Target, a YcnI family protein from Balneatrix alpica: MGTQHKDAPMFATYLSRSLLFTSLALTAQQSLAHATLEQTKAEAGSYYKAVIRVPHGCEGQATEQVIVTLPTSFQGAKPMPKAGWQLSSQRGPVPAYESHGKTVSEDVISLSWQGGSLPDDWYDEFVFRSKIAANAEGTLWLTVKQICANGEVSWDEIPAEGQDPHSLKRPALGLQIIPAAHHQH

Starting binder, a 65-residue minibinder: PPPSFFDDDFLAYYAYYYMRERRRRLRRRGLLNDDDDAEDEAILSKYRNPDGETLYELYKRFLRQ

The two are predicted to dock like this:
Amino acid sequence: MGTQHKDAPMFATYLSRSLLFTSLALTAQQSLAHATLEQTKAEAGSYYKAVIRVPHGCEGQATEQVIVTLPTSFQGAKPMPKAGWQLSSQRGPVPAYESHGKTVSEDVISLSWQGGSLPDDWYDEFVFRSKIAANAEGTLWLTVKQICANGEVSWDEIPAEGQDPHSLKRPALGLQIIPAAHHQH
Amino acid sequence: PPPSFFDDDFLAYYAYYYMRERRRRLRRRGLLNDDDDAEDEAILSKYRNPDGETLYELYKRFLRQ
Repeated sequence: MGTQHKDAPMFATYLSRSLLFTSLALTAQQSLAHATLEQTKAEAGSYYKAVIRVPHGCEGQATEQVIVTLPTSFQGAKPMPKAGWQLSSQRGPVPAYESHGKTVSEDVISLSWQGGSLPDDWYDEFVFRSKIAANAEGTLWLTVKQICANGEVSWDEIPAEGQDPHSLKRPALGLQIIPAAHHQH
Repeated sequence: PPPSFFDDDFLAYYAYYYMRERRRRLRRRGLLNDDDDAEDEAILSKYRNPDGETLYELYKRFLRQ
């Protein structure tokens, strides 16, 4: 994510002075409009701190609830306490995996922060920690729903293979998995 | 009334995809049988949203839409 896009559009006259400024400004506008992850890469088998960045509400309304859905490669997710918000988790069945000598077949599948008020023109972050499954690969897609007094916004569009996520209006939040590091010397 | 803390549409989708994948694995092993709805209920009824609806109830409602 960069500040190389649309950071400085004032008037058409100013923008016509440089093609480089125009190109940079366009990309920045897209980044500022979307809910995103602060860290977009994680190593399989490692702990990952998910920081969900929320830059606006629902058509000018404050966000009163944030719901995150987790793919099955997130294991043992725990939300960070957040002043002014009530946290809860939904459990459900998962494909079995081994953890500390036990077989785990149910886990947290969704997290909710509710009862708060994030004004539309303010920025905030919603944080949880989770282990990434050792056999995870590719891109894991998290969906985020913001609920406001009248309406909601869902970040749930998953790109088709080869599709540019930046072409989507409300893309899901992608986490690229890096295979567990091991070196041959 | 207690507010809903979670997205029922997501929970219904989750239940559907979990059951579909479970059935696919059973089919590959030759273990799939005609009583799968009873097993779906047994598995999914263990989990409730904050409003007290089971994942099974959400799943069945989703299938009828």

The target site is mostly strand, including I67, T69, S88 to P93, I109 to S112 and T143 to K145, bordered by loop residues such as T72, V94, P95 and D156. The binder meets it mainly with its opening loop, its first helix and the loop around Y47. All structures and binding effects here are model predictions, and experiments might show otherwise.

Each candidate applies binder edits to the parent sequence, the best design so far, and is compared with it.

## Candidate 1

Problem: How would L55Y change engagement with the target?

Solution: It is predicted to weaken engagement. L55, in the third helix, only grazes target G92 and P93, and the tyrosine variant has no reliable placement. Such light contact explains little, though leucine may suit the binder's own packing.

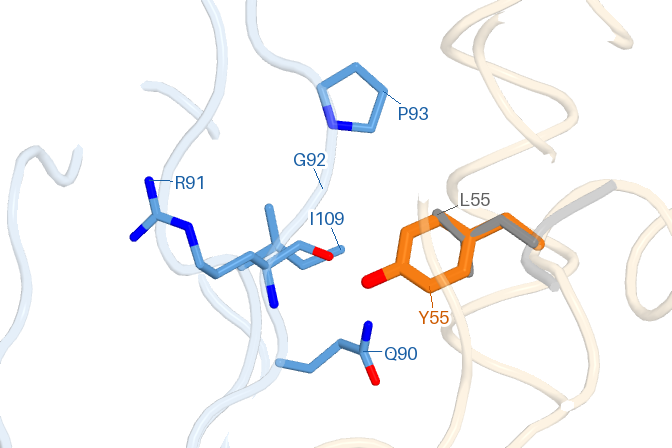
L55Y overlaid near target G92 and P93, with the old side chain gray, the new one orange and target residues blue. Here and below, any dashes link polar atoms that lie close in one sampled model; a bond that most other predictions lack is treated as absent in the text.

## Candidate 2

Problem: Does Y14M/P50Q bind more tightly or more loosely than the parent sequence?

Solution: Far more loosely, by prediction. Y14, in the first helix, packs against target T72, P93 and I109 and hydrogen-bonds to the P93 backbone, while loop residue P50 just brushes target Q90. The variant cannot be placed confidently. Losing tyrosine's ring and hydroxyl is the likelier cause, but the edits are not separated.

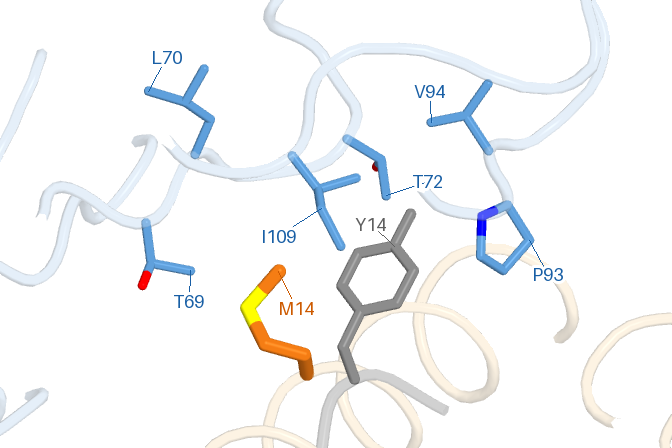
Y14M beside target T72, P93 and I109.

## Candidate 3

Problem: What does F6D do to binding?

Solution: It weakens predicted binding. F6, in the opening loop, lies across target strand segments S88 to Q90 and S110 to S112. With aspartate, the binder's position becomes uncertain, probably because a small, charged group cannot cover that surface.

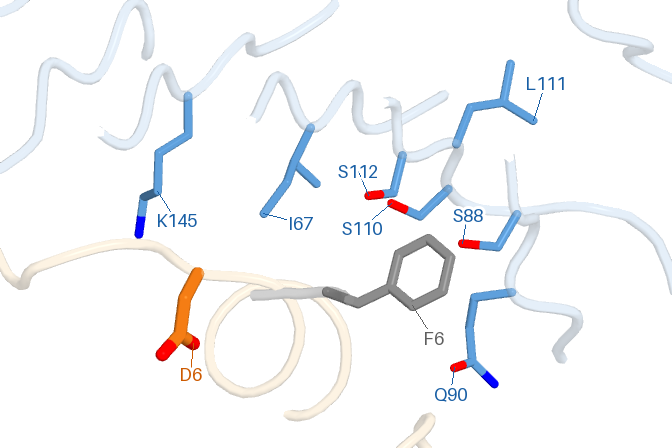
F6D overlaid near target S88, Q90 and S110 to S112.

## Candidate 4

Problem: How would F6W change engagement?

Solution: Modelled engagement weakens sharply, and no convincing pose emerges. Tryptophan is still aromatic, so phenylalanine's fit against the target strands seems to depend on size and shape too.

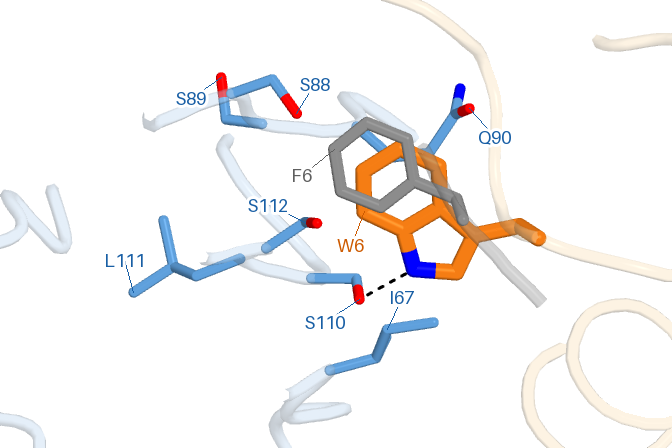
F6W beside target S88 to Q90 and S110 to S112.

## Candidate 5

Problem: Is F6N/Y47T a tighter or looser binder?

Solution: Looser, the prediction says, with no dependable docking. Besides the F6 ring, this removes loop residue Y47, which rests on target R91 to P93 and hydrogen-bonds to E106. Both replacements are short and polar, and either could be responsible.

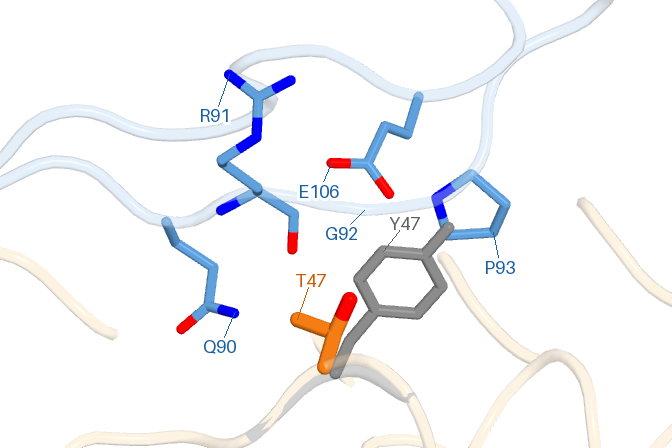
Y47T overlaid near target R91 to P93 and E106.

## Candidate 6

Problem: What does Y14Q do to binding?

Solution: It greatly weakens computed binding and leaves the pose unresolved. Glutamine can form hydrogen bonds but, like methionine, has no ring. This suggests that the space among target T72, P93 and I109 suits a rigid aromatic that reaches the P93 backbone.

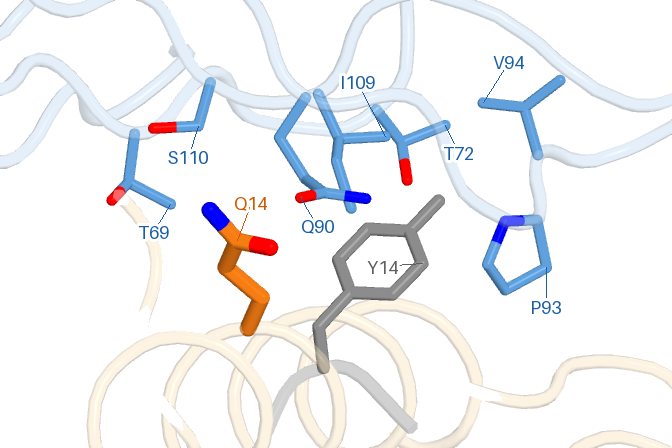
Y14Q among target T72, P93 and I109.

## Candidate 7

Problem: How would P3S/E21I change engagement?

Solution: It is expected to strengthen engagement. Position 3, in the opening loop, has no lasting target contact before or after. E21, in the first helix, has none either, but I21 packs against target T72 and P95. The binder also shifts, bringing its F10 against target T143 to K145. Nonpolar packing by isoleucine plausibly helps, although neither edit is tested alone. Both enter the parent sequence.

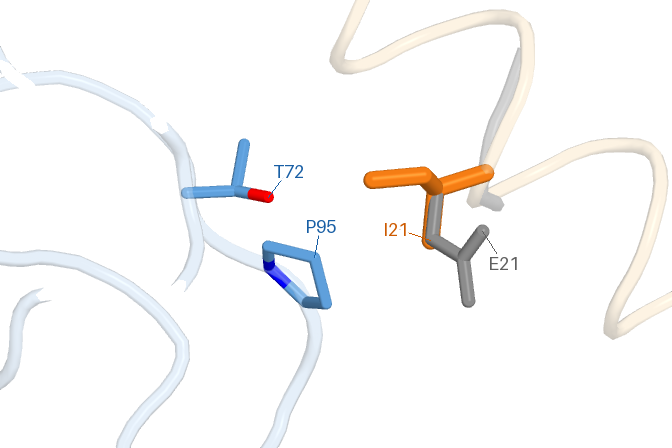
E21I overlaid beside target T72 and P95.

## Candidate 8

Problem: Does F6I bind more tightly or more loosely?

Solution: Much more loosely in the model, which finds no trustworthy arrangement. Isoleucine is hydrophobic, but its branched shape presumably cannot reproduce the flat ring's contact with the target strands around Q90 and L111.

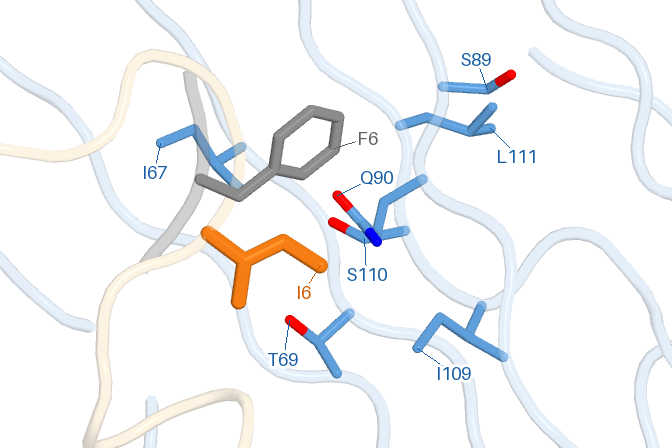
F6I near target S89, Q90, S110 and L111.

## Candidate 9

Problem: What does Y18R do to binding?

Solution: Predicted binding falls steeply. Y18, in the first helix, covers target P93, V94 and P95, whereas the arginine variant has no secure placement. This nonpolar stretch probably suits a broad ring better than a flexible, charged chain.

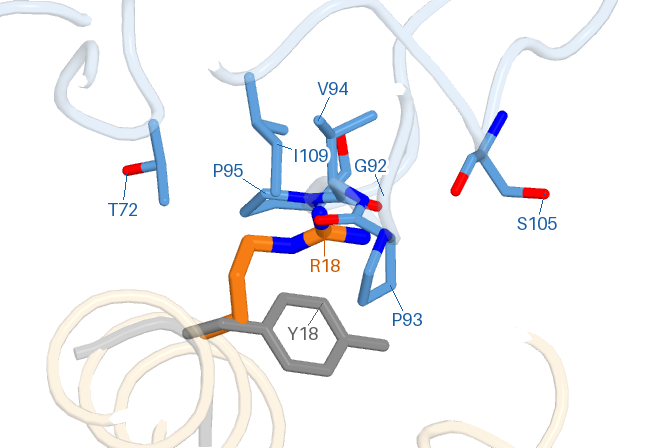
Y18R overlaid near target P93, V94 and P95.

## Candidate 10

Problem: How would F10L/Y47M change engagement?

Solution: It greatly weakens computed engagement. F10, in the first helix, touches target T69, T143 to K145 and D156, while L10 reaches only I67 and K145. M47 meets target Q90 and P93 but lacks tyrosine's hydrogen bond to E106. Elsewhere, binder Y13 gains target T143, but binder L11 loses Q90 and binder R25 loses P95 and A96. Losing either ring could explain the drop.

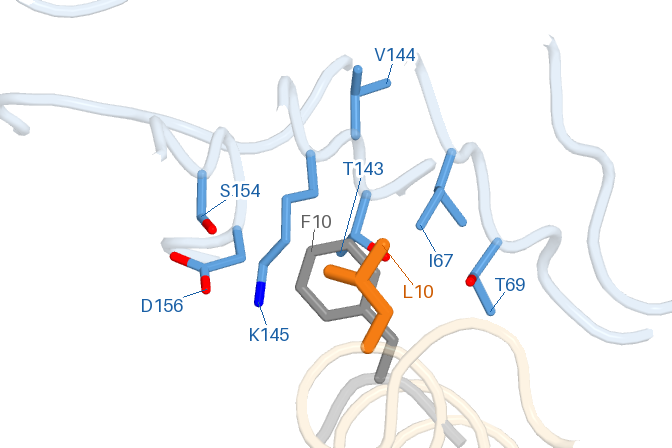
F10L near target I67, T69, T143 and K145.

## Candidate 11

Problem: Is S4P/F10H a tighter or looser binder?

Solution: Tighter, by prediction. Loop residue S4 only skims target Q65 and Q114, whereas P4 packs against I147 and makes a backbone hydrogen bond to Q65. H10 keeps a ring against target T69, T143 and D156 and adds hydrogen bonds to T143 and D156, which seems to suit this polar patch. Binder Y14 trades target T69 for L70, and binder Y17 gains T72. Either edit may contribute, and both are carried forward.

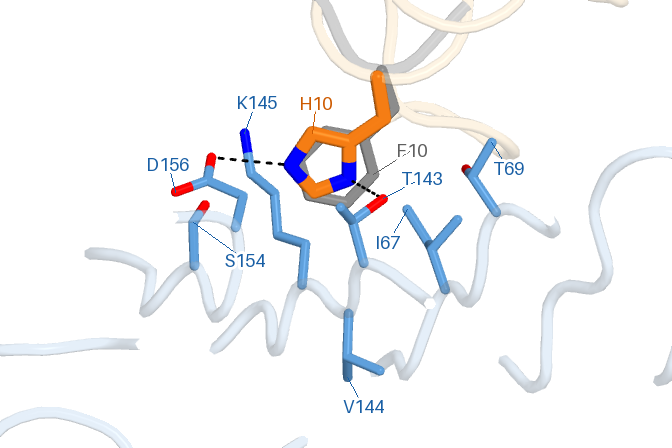
F10H beside target T69, T143 and D156.

## Candidate 12

Problem: What does L55K do to binding?

Solution: It weakens modelled binding severely, leaving the pose in doubt. L55 makes only glancing contact with target G92, P93 and I109, so the contacts hardly account for this. As with tyrosine, lysine may disturb packing within the binder.

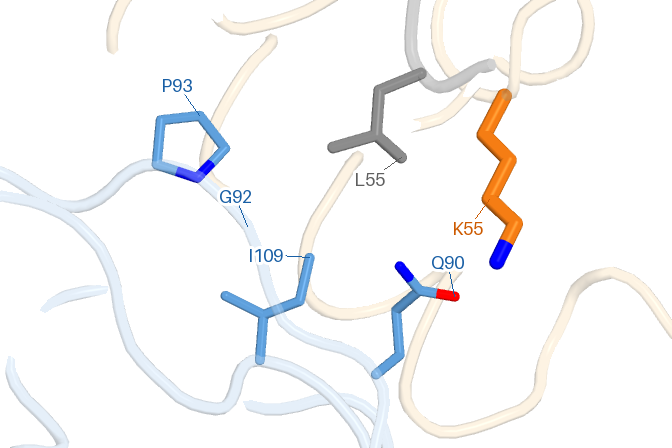
L55K overlaid near target G92, P93 and I109.

## Candidate 13

Problem: How would D7V/Y18H change engagement?

Solution: It is predicted to weaken engagement greatly, with no clear bound position. Loop residue D7 touches target I67 and forms a salt bridge with K145, which valine cannot do. Histidine offers a smaller, more polar ring to target P93 to P95. Either loss could matter.

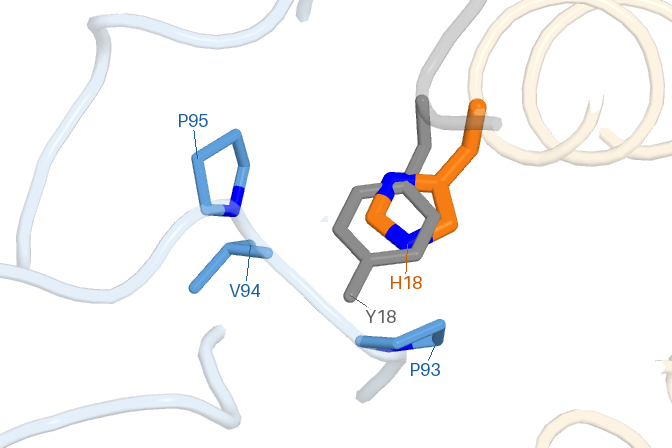
Y18H beside target P93, V94 and P95.

## Candidate 14

Problem: Does Y17I bind more tightly or more loosely?

Solution: More tightly, according to the model. Y17, in the first helix, packs against target T72, which I17 scarcely reaches. Binder F6 gains target I67 and a backbone hydrogen bond to Q90, and binder L55 settles onto P93. Meanwhile, binder F5 loses its backbone hydrogen bonds to target Q65 and S112, and binder L11 leaves Q90. The benefit seems indirect, perhaps because a smaller side chain lets the binder seat differently. Y17I joins the parent sequence.

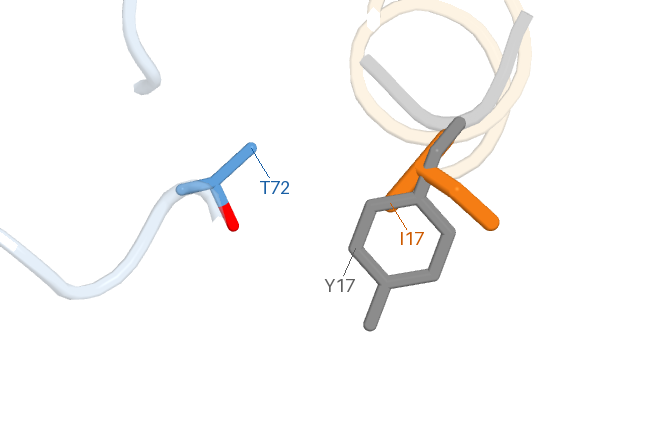
Y17I beside target T72.

## Candidate 15

Problem: What does F6V/Y18M do to binding?

Solution: Predicted binding drops sharply, and no reliable pose remains. The edits remove the F6 ring from the target strands and the Y18 ring from target P93 to P95. Both replacements are nonpolar but probably fit less well, and their shares of the loss are unknown.

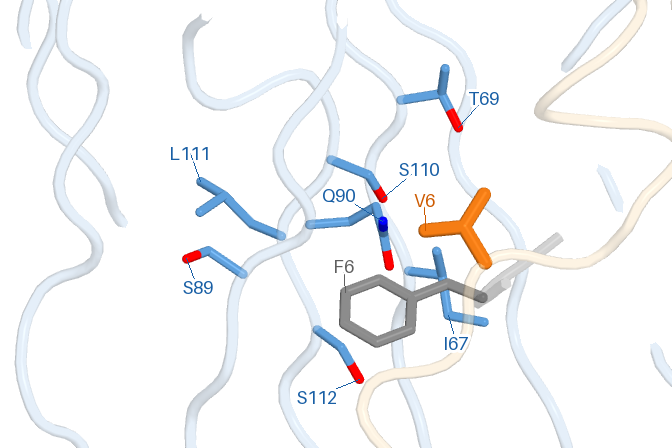
F6V near target I67, Q90 and S110 to S112.

## The resulting design

Candidate 14 is the best overall, carrying P3S/S4P/F10H/Y17I/E21I. It is predicted to bind far better than the starting binder, with a confidently modelled interface.

Final sequence: PPSPFFDDDHLAYYAYIYMRIRRRRLRRRGLLNDDDDAEDEAILSKYRNPDGETLYELYKRFLRQ

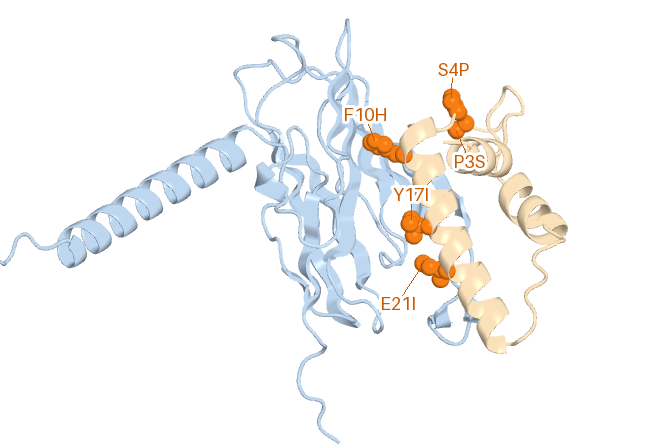
The final complex, with the target pale blue, the binder pale orange and side chains that differ from the start as orange spheres.

## What this target wants

The predictions favor rings at the heart of the interface: binder F6 across the target strands around Q90 and L111, Y14 hydrogen-bonded to the target P93 backbone, and Y18 over target P93 to P95. They also favor histidine at position 10, bonding to target T143 and D156, and nonpolar I21 against target T72 and P95, though each arrives with another edit. Binder D7 pairs with target K145 and binder Y47 with target E106. Both look worth keeping, but neither is changed alone.

At the edges, the predictions prefer isoleucine to tyrosine at binder position 17, and leucine to tyrosine or lysine at 55. They argue against replacing F6 with polar, branched or larger side chains, removing the ring at 14, or placing arginine at 18.